# Fitting a nanobody to Hahella glutamate racemase

The nanobody studied here covers a mostly helical surface of glutamate racemase from Hahella, where aromatic and aliphatic side chains lie among arginines and short loops.

Target sequence: MMANAHETKGPVAPALIIDSGSGGLSIWGHIRRHTPWLPTLYLADFGFYPYGDKSEQEIETRVRHIVEQVCECYPAQLIVVACNTASTVVLDHLRARFQQPVVGVVPAIKTAATHTKKQVIGLLATQGTVRRAYTDELIRDFARHCQVIKVGAPDLVQWGEDWVRGRSPDMARLRGVIQPFLEAEADQVVLGCTHFPLLKPFLYQLAPDINWVDSGEAIARRVAYLLQAQQSEGGEESTSHRAFYSGDKQDSEWERGAMALGFSSAEQIAL

Starting nanobody: QVQLVESGGGLVQPGRSLRLSCAASGYNLSDGMVAWYRQAPGKQRELVASINQNGSTNYADSVKGRFTISRDNGKNTVYLQMNSLKPEDTAVYYCNVFLFDYWGQGTQVTVSS

Predicted complex (target, then binder):
């Protein structure tokens, strides 16, 4: 039976945004701006954190389990894998398993290579991302004409986590991390981990002449594009944003940080 | 919809002061990191000052000691007090809410004798 427009007035199903921790909040922020009518579920998987230490099979199994468990209670219309590490592993498996569109994160190497004036660009990422053949292929495909300075900086993941909890990074140590980009005179640096855009204001304070490139705008535009194909016009539903986190211990600082960002709830869940 | 409206810019002589305001509607400025950026003609936009949700502040080296960012939660407004202004402070000043990338239209500050 084909439904007509008169019959389809139910609440808008949310997008599910998954990250190993708080890094996906930068992407969530762009989604809220581009599609303010879209409800969201955000999951920080602190119980499996960090993903960079896990095998590809472990990551695949974990992310599939999250989607299954969360969607059982809160059916989602779209899935965002807001973690660079997870996106390199899980997208094809999730697309084969689930009916919903699945959006992932790709380091913005093409964007940086297109906009550089000096043909010297940087990649700030985790050690795992720096070492992957996939990263080398992106550089070969899109940045062949550039010198690419790669810096693996896994400690910055924790500083992004600290920021959500109301703490600022150690600026002297952050300066040391980015020093190779300054010495090479890079004018574009790709933030190859979704936690790193949370540190953008501090990066601009230290290096205002560098353009710090992330993927959040592009992902939000992709989400908007996919929803436009599926969405009736003019939803009047109240918009709800719910945050969840896994792990054995309650994290009151994270709960307060998430609520301050505009989530209506921030709850520990068992996975 | 979120709107940020900057005000308080103008033409001033070197050594004088201005106070910029960023008033918000549709967003509670106490909930996020609010920043002032500036952009001089032909230059890239640079961060000047920021205030985090817990009230901690950061400043660019070029303005430290001269500029002060503050927030009035009752008026949903963030301020930039700019003292000892120099010609190199001439720029359009923008208010930004970091995580959501909300921007105002900007207010012009011109420091000239």
């Amino acid at each position: 039976m084909m439904a007509n427009a008169h019959e389809t007035k139910g609440p808008v199903a949310p997008a599910l945004i998954i990250d190993s921790g708080s890094g996906g909040l930068s992407i969530w922020g762009h989604i809220r701006r581009h599609t303010p009518w879209l409800p969201t579920l955000y999951l920080a998987d602190f119980g499996f954190y960090p993903y960079g230490d896990k095998s590809e099979q472990e990551i695949e199994t974990r992310v599939r389990h999250i989607v299954e468990q969360v969607c059982e209670c809160y059916p989602a219309q779209l899935i965002v894998v807001a973690c660079n590490t997870a996106s390199t592993v899980v997208l094809d498996h999730l697309r084969a398993r689930f009916q919903q569109p699945v959006v992932g994160v790709v380091p913005a190497i093409k964007t940086a290579a297109t906009h550089t004036k000096k043909q010297v660009i940087g990649l700030l990422a985790t050690q795992g991302t720096v070492r992957r053949a996939y990263t080398d292929e992106l550089i070969r495909d899109f940045a062949r004409h550039c010198q690419v300075i790669k810096v693996g900086a896994p400690d910055l993941v924790q500083w992004g986590e600290d920021w959500v909890r109301g703490r600022s990074p150690d600026m002297a140590r952050l300066r040391g991390v980015i020093q190779p980009f300054l010495e090479a005179e890079a004018d574009q640096v790709v933030l190859g981990c979704t936690h790193f855009p949370l540190l953008k204001p501090f990066l601009y304070q230290l290096a205002p002449d560098i353009n710090w490139v992330d993927s959040g705008e592009a992902i939000a535009r992709r989400v908007a594009y996919l929803l436009q194909a599926q969405q009736s016009e003019g939803g009047e539903e109240s918009t709800s944003h719910r945050a969840f986190y896994s792990g054995d211990k309650q994290d009151s600082e994270w709960e307060r940080g998430a609520m301050a960002l505009g989530f209506s709830s921030a709850e520990q869940i068992a996975l | 919809q979120v709107q940020l409206v900057e005000s308080g810019g103008g033409l001033v002589q070197p050594g004088r002061s201005l106070r910029l305001s960023c008033a918000a509607s549709g967003y509670n400025l106490s909930d996020g990191m609010v920043a002032w950026y500036r952009q001089a003609p032909g230059k890239q936009r640079e961060l000047v000052a920021s205030i985090n949700q817990n009230g901690s502040t950061n400043y660019a080296d070029s303005v430290k000691g001269r500029f002060t960012i503050s927030r009035d939660n009752g008026k949903n407004t963030v301020y930039l007090q700019m003292n000892s202004l120099k010609p190199e402070d001439t720029a359009v000043y923008y208010c930004n809410v970091f995580l959501f990338d909300y921007w105002g239209q900007g207010t012009q500050v011109t420091v000239s004798s």

All structures and binding changes are computed predictions, not laboratory measurements. Residues are numbered sequentially along each chain, without an antibody numbering scheme. Every substitution is in the binder, and each mutant is built from, and compared with, the best design so far.

## Tyr59Ala/Phe98Met

Problem: Categorise the predicted effect of Tyr59Ala/Phe98Met: affinity-enhancing, affinity-reducing or affinity-neutral.

Solution: Strongly affinity-reducing, by prediction, so the starting design stays. In CDR3, Phe98 rests against target Trp163, Leu198, Lys200 and Pro201, while in CDR2 the Tyr59 backbone hydrogen-bonds to target Gln205. The mutant cannot be placed reliably. Flexible methionine may replace the ring poorly, but the two substitutions are not separated.

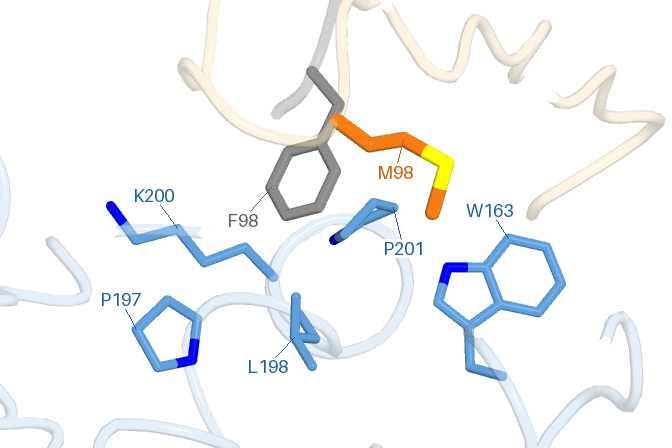
Phe98Met, with the old side chain gray, the new one orange, and target Trp163, Pro197, Leu198, Lys200 and Pro201 blue. Only one of the repeated predictions is pictured each time, with dashes for its possible hydrogen bonds; the text follows the consensus of the predictions, so the two can differ.

## Met33Phe

Problem: Is the Met33Phe mutant predicted to lose or gain affinity?

Solution: It gains predicted affinity and is carried forward. Both side chains at this CDR1 position touch target Trp163, Pro201 and Phe202, so a rigid aromatic ring probably fits this cluster of rings better. Binder Asn52 also switches its hydrogen bond from target Trp163 to the Gly166 backbone.

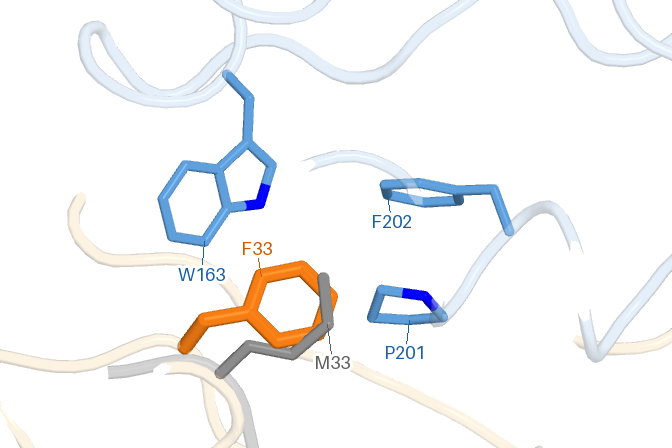
Met33Phe beside target Trp163, Pro201 and Phe202.

## Gly32His

Problem: Would Gly32His be expected to raise or lower binding?

Solution: Lower it, the prediction says, so glycine stays. This CDR1 glycine only grazes target Ala260. Histidine hydrogen-bonds to that residue's backbone and lies against it and target Leu261, but binder Asp31 loses its own contact with Ala260. The new contacts may not repay the disturbance to the loop.

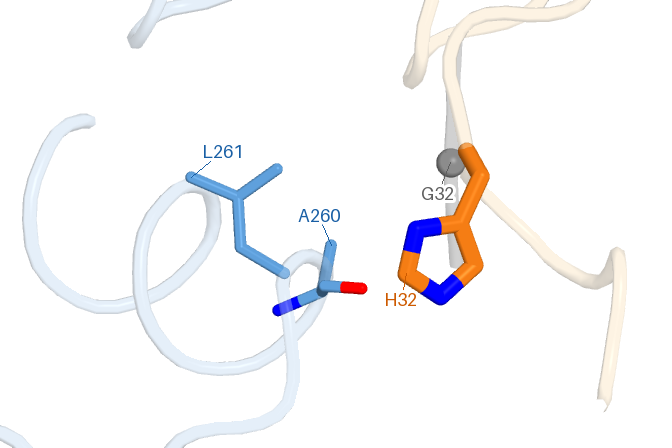
Gly32His beside target Ala260 and Leu261.

## Phe33Ile

Problem: With Phe33Ile, would the modelled binder hold the target more firmly?

Solution: No, it is predicted to hold far less firmly, and Phe33 stays. The ring meets target Trp163, Pro201 and Phe202, whereas isoleucine yields no dependable binding position. Hydrophobicity alone seems insufficient: a shorter, branched side chain probably cannot span this patch.

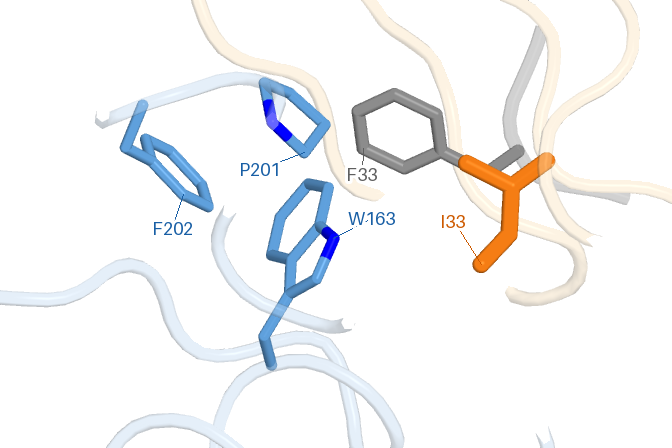
Phe33Ile with target Trp163, Pro201 and Phe202.

## Phe33Leu/Phe98Ile

Problem: Rate Phe33Leu/Phe98Ile as a change to predicted binding.

Solution: Very harmful, by prediction, and the pair is dropped. Both original rings contact target Trp163 and Pro201, and with branched aliphatic replacements no convincing complex emerges. The rings plausibly form a shared hydrophobic core, though each substitution's part in the loss is unknown.

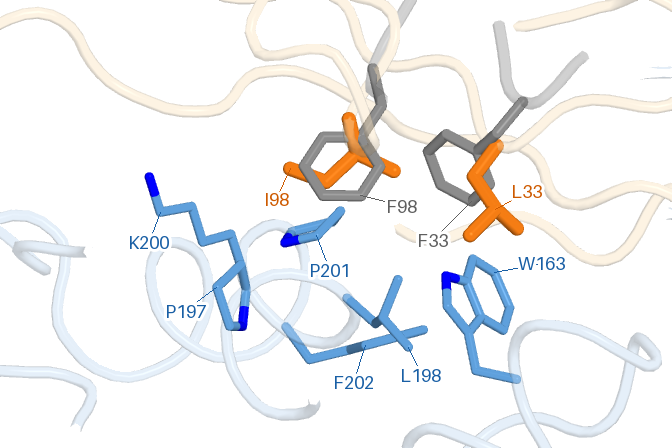
Phe33Leu/Phe98Ile among target Trp163, Leu198, Lys200, Pro201 and Phe202.

## Tyr27Thr/Phe33Leu

Problem: Give a verdict on Tyr27Thr/Phe33Leu: tighter, looser or the same predicted binding?

Solution: Much looser, as modelled, so neither is kept. CDR1 position 27 makes no lasting target contact before or after. Leu33 still reaches target Pro201 and Phe202 but misses Trp163, and hydrogen bonds from binder Asn52 and Asn58 to target Gly166 and Gln205 disappear. Losing the tryptophan contact may matter, although Thr27 could also alter the loop.

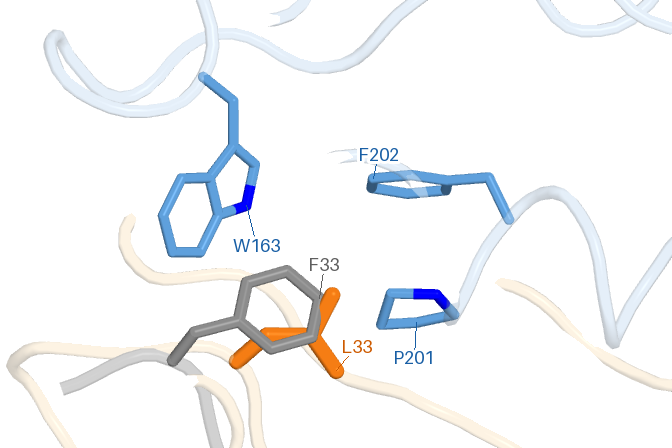
Phe33Leu beside target Trp163, Pro201 and Phe202.

## Gly55Asp/Phe100Leu/Asp101Asn

Problem: Is Gly55Asp/Phe100Leu/Asp101Asn expected to be affinity-enhancing, affinity-reducing or affinity-neutral?

Solution: It is expected to be sharply affinity-reducing and is set aside. In CDR3, Phe100 lies against target Trp28, Gly29 and Arg32, and Asp101 brushes target Arg33. CDR2's Gly55 has no persistent partner. The mutant's placement is uncertain, so contacts cannot identify the cause. Losing glycine's flexibility or the negative charge near arginine might contribute.

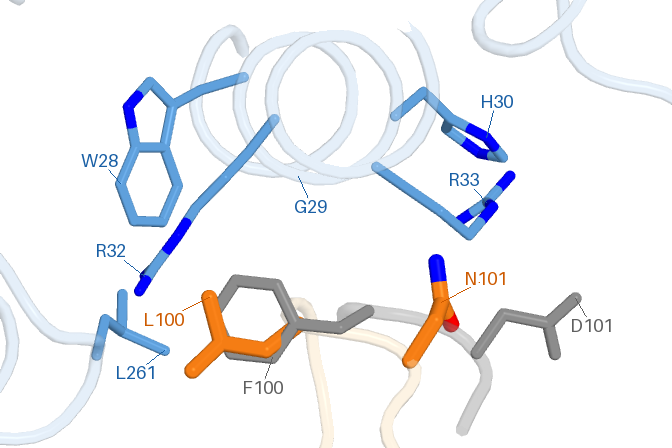
Phe100Leu/Asp101Asn near target Trp28, Gly29, Arg32 and Arg33.

## Tyr102Ser

Problem: Does the Tyr102Ser mutant lose or gain predicted affinity?

Solution: It loses a great deal of predicted affinity, so tyrosine remains. This CDR3 residue touches target Arg33 in the starting design but has no consistent contact in the best design so far. Even so, serine leaves no trustworthy complex. Contacts do not explain this; perhaps tyrosine supports the shape of CDR3.

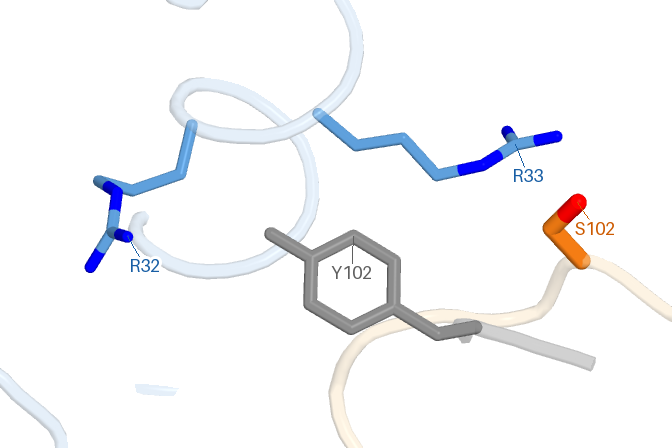
Tyr102Ser, laid onto the earlier design's pose, with target Arg32 and Arg33.

## Phe33Leu/Asn58Leu

Problem: Relative to the best design so far, would Phe33Leu/Asn58Leu be expected to raise or lower binding?

Solution: It is expected to lower it greatly, and neither substitution is retained. The mutant finds no reliable position on the target. It gives up the ring against target Trp163, Pro201 and Phe202, along with the CDR2 amide that hydrogen-bonds to target Gln205. Leucine's side chain cannot make that bond, so either substitution could hurt.

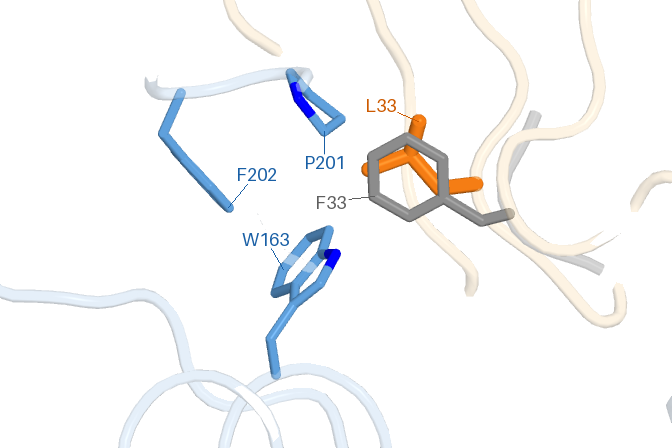
Phe33Leu with target Trp163, Pro201 and Phe202.

## Gln53Phe/Phe100Leu

Problem: Would a binder carrying Gln53Phe/Phe100Leu be predicted to hold on more firmly?

Solution: Yes, more firmly in the prediction, and both are carried forward. In CDR2, Gln53 touches target Ala260, while Phe53 also reaches target Arg165, Gly166, Arg256 and Gly257. Glycines expose flat backbone and arginines have hydrocarbon stems, which may suit a ring. Leu100 keeps target Trp28 and Arg32 but loses Gly29. Binder Asn58 gains contact with target Phe202, and binder Asn52 loses its hydrogen bond. Phe53 has the richer new contacts, but its effect is not isolated.

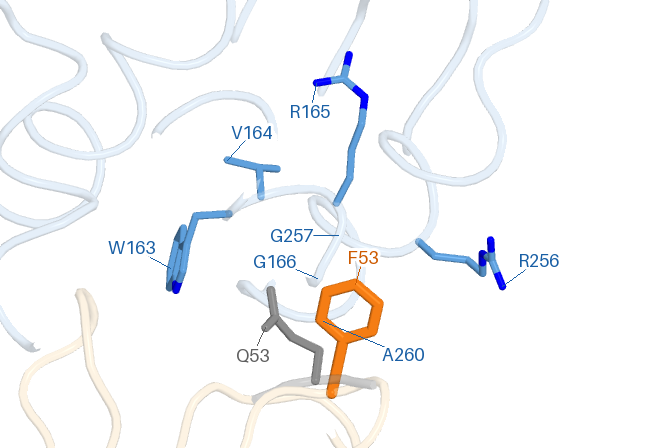
Gln53Phe among target Arg165, Gly166, Arg256, Gly257 and Ala260.

## Asp31Ser/Gly32Lys/Asn52Met

Problem: Rate the expected effect of Asp31Ser/Gly32Lys/Asn52Met on binding.

Solution: Beneficial, as computed, and all three are kept. Where Asn52 in CDR2 only skims the surface, the longer Met52 settles against target Trp163, Gly166 and Arg167. In CDR1, Ser31 preserves contact with target Ala260, and Lys32 now leans on it too. Framework Gln44 gains target Pro208 and Asp209, while binder Asp101 loses a salt bridge to target Arg33. Fuller packing may explain the gain, which belongs to the group.

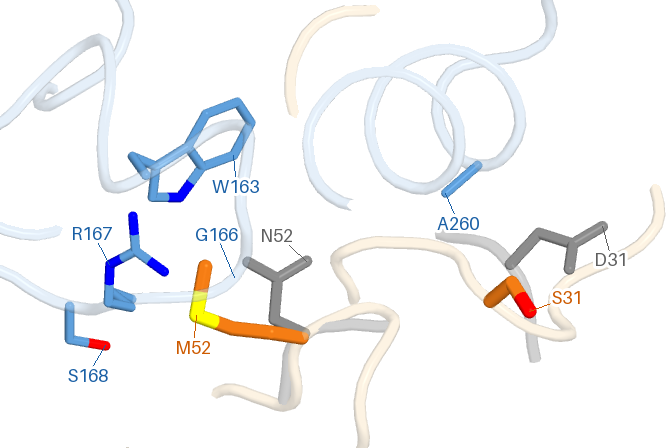
Asp31Ser/Asn52Met with target Trp163, Gly166, Arg167, Ser168 and Ala260.

## Leu29Ile/Ser56Asn

Problem: What is the verdict on Leu29Ile/Ser56Asn: tighter, looser or the same modelled binding?

Solution: Tighter, as modelled, and the pair is carried forward. Ser56 in CDR2 scarcely reaches target Gly166, whereas the longer asparagine hydrogen-bonds to its backbone. That bond is a plausible cause. CDR1 position 29 has no regular target contact with either side chain, though an indirect contribution remains possible.

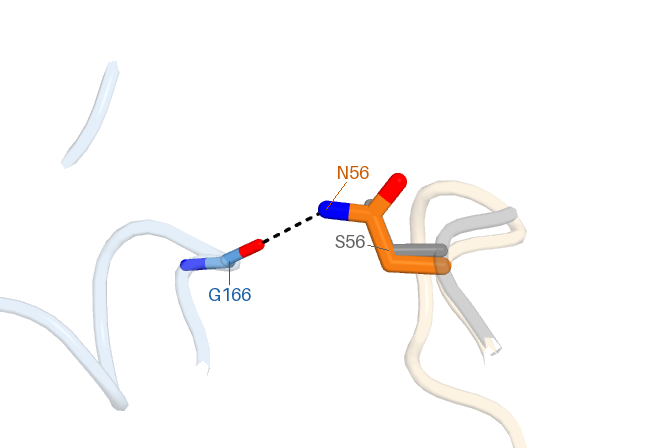
Ser56Asn beside target Gly166.

## Asn54Ser/Asn58Glu/Phe98Leu

Problem: Categorise Asn54Ser/Asn58Glu/Phe98Leu as enhancing, reducing or neutral for predicted affinity.

Solution: Strongly reducing, by prediction, so the mutant is discarded. In CDR2, Ser54 preserves the hydrogen bond to target Gly166, and Glu58 bonds to target Ser168 in place of Gln205. Leu98 retains target Trp163 and Pro201 but loses Leu198 and Lys200. CDR1 contacts change too: Phe33 trades target Pro201 for Ala260 and Leu261, and Lys32 loses its hydrogen bond to Ala260. The smaller leucine may underfill the core, though the CDR2 substitutions could share responsibility.

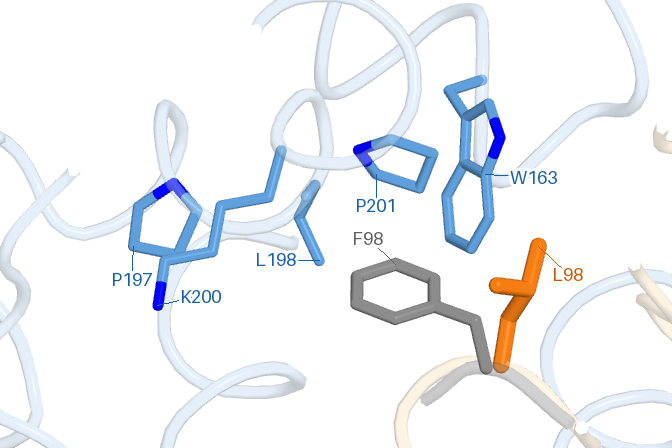
Phe98Leu among target Trp163, Pro197, Leu198, Lys200 and Pro201.

## Tyr27His/Asn54Lys/Asp101Tyr

Problem: Can you tell whether Tyr27His/Asn54Lys/Asp101Tyr loses or gains predicted affinity?

Solution: It loses heavily in the prediction and is not kept. Position 27 gives up a faint contact with target Leu261. Lys54 bonds to the backbone of target Arg165 instead of Gly166 and forms a salt bridge with Glu253, but sits near the target's positive Arg256. Tyr101 adds target Gly29 and His30, hydrogen-bonding to the latter, while binder Leu99 shifts from target Leu25, Trp28 and Gly29 to Trp163 and Leu261. Repulsion or CDR3 displacement may outweigh the additions.

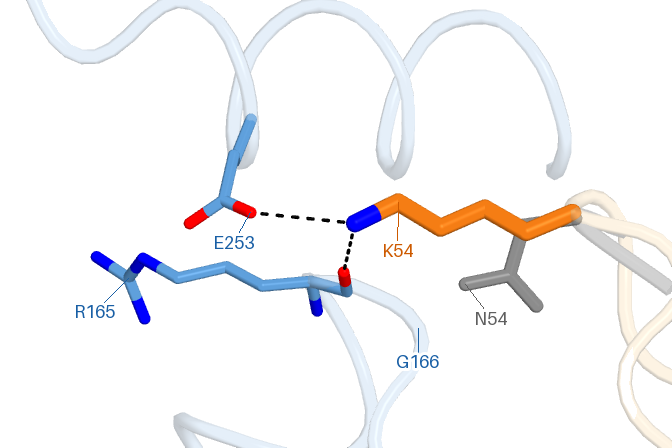
Asn54Lys with target Arg165, Gly166 and Glu253.

## Asp101Gly

Problem: Should Asp101Gly be expected to raise or lower binding?

Solution: Lower it, as computed, so aspartate stays. Asp101 rests against target Arg33, which glycine hardly reaches. Nearby contacts rearrange, with binder Leu99 exchanging target Gly29 for Leu261 and binder Leu100 gaining target Trp28. An acidic side chain probably complements the arginine, and glycine may also slacken CDR3.

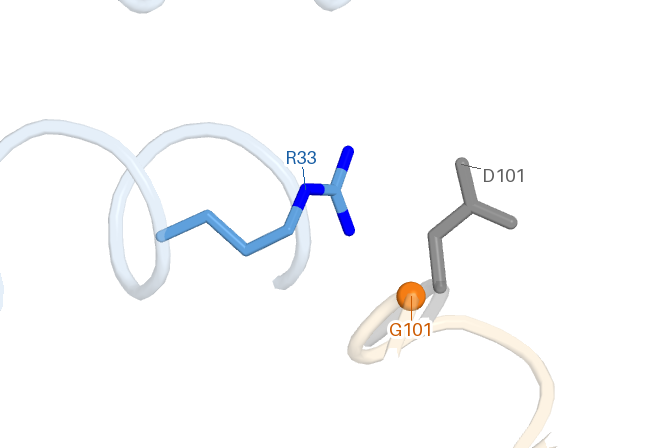
Asp101Gly beside target Arg33.

## Phe33Met/Tyr59Leu

Problem: Would Phe33Met/Tyr59Leu give the binder a firmer predicted hold?

Solution: No, a much weaker predicted hold, and both are dropped. Met33 keeps target Trp163 and Pro201 but loses Phe202. Position 59 loses its backbone hydrogen bond to target Gln205, and binder Gln44 parts from target Pro208 and Asp209. Leucine has the same backbone groups as tyrosine, so the missing bond suggests a shift in position, which either substitution could cause.

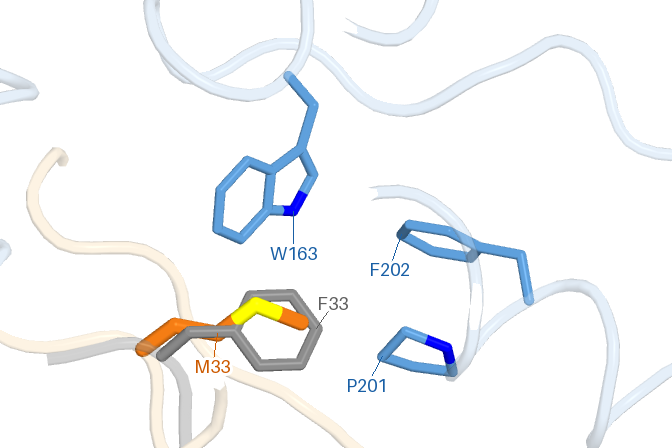
Phe33Met with target Trp163, Pro201 and Phe202.

## The resulting design

The best design overall comes from the Leu29Ile/Ser56Asn step. It carries Leu29Ile/Asp31Ser/Gly32Lys/Met33Phe/Asn52Met/Gln53Phe/Ser56Asn/Phe100Leu, has a confidently modelled interface, and is predicted to bind far better than the start.

Final sequence: QVQLVESGGGLVQPGRSLRLSCAASGYNISSKFVAWYRQAPGKQRELVASIMFNGNTNYADSVKGRFTISRDNGKNTVYLQMNSLKPEDTAVYYCNVFLLDYWGQGTQVTVSS

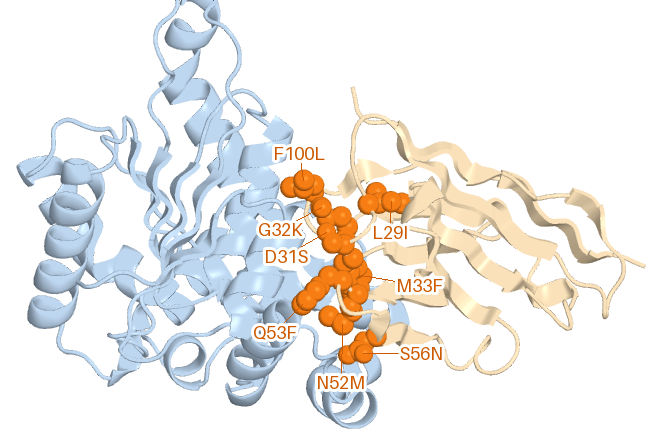
The whole final complex, with the target pale blue, the binder pale orange and side chains that differ from the start as orange spheres.

## What this target wants from a binder

The predictions favor an aromatic core, with binder Phe33 and Phe98 against target Trp163 and Pro201. The evidence is clearest at position 33, where phenylalanine beats methionine and isoleucine in single substitutions. Support for Phe98 comes only from combined ones.

Around the target's Gly166 loop, they favor hydrophobic bulk at binder positions 52 and 53 and neutral hydrogen-bonding side chains at 54 and 56, with binder Asn58 and the Tyr59 backbone holding target Gln205. In CDR3, they favor leucines at 99 and 100 along the target's Leu25 to Arg33 stretch, and aspartate at 101 beside that arginine.

They disfavor branched aliphatic replacements for the core rings, histidine at binder position 32, glycine at 101, serine at 102 and possibly a positive charge at 54. Extra contacts need not improve predicted binding when neighbours lose theirs, and a residue with little target contact is not necessarily free to change.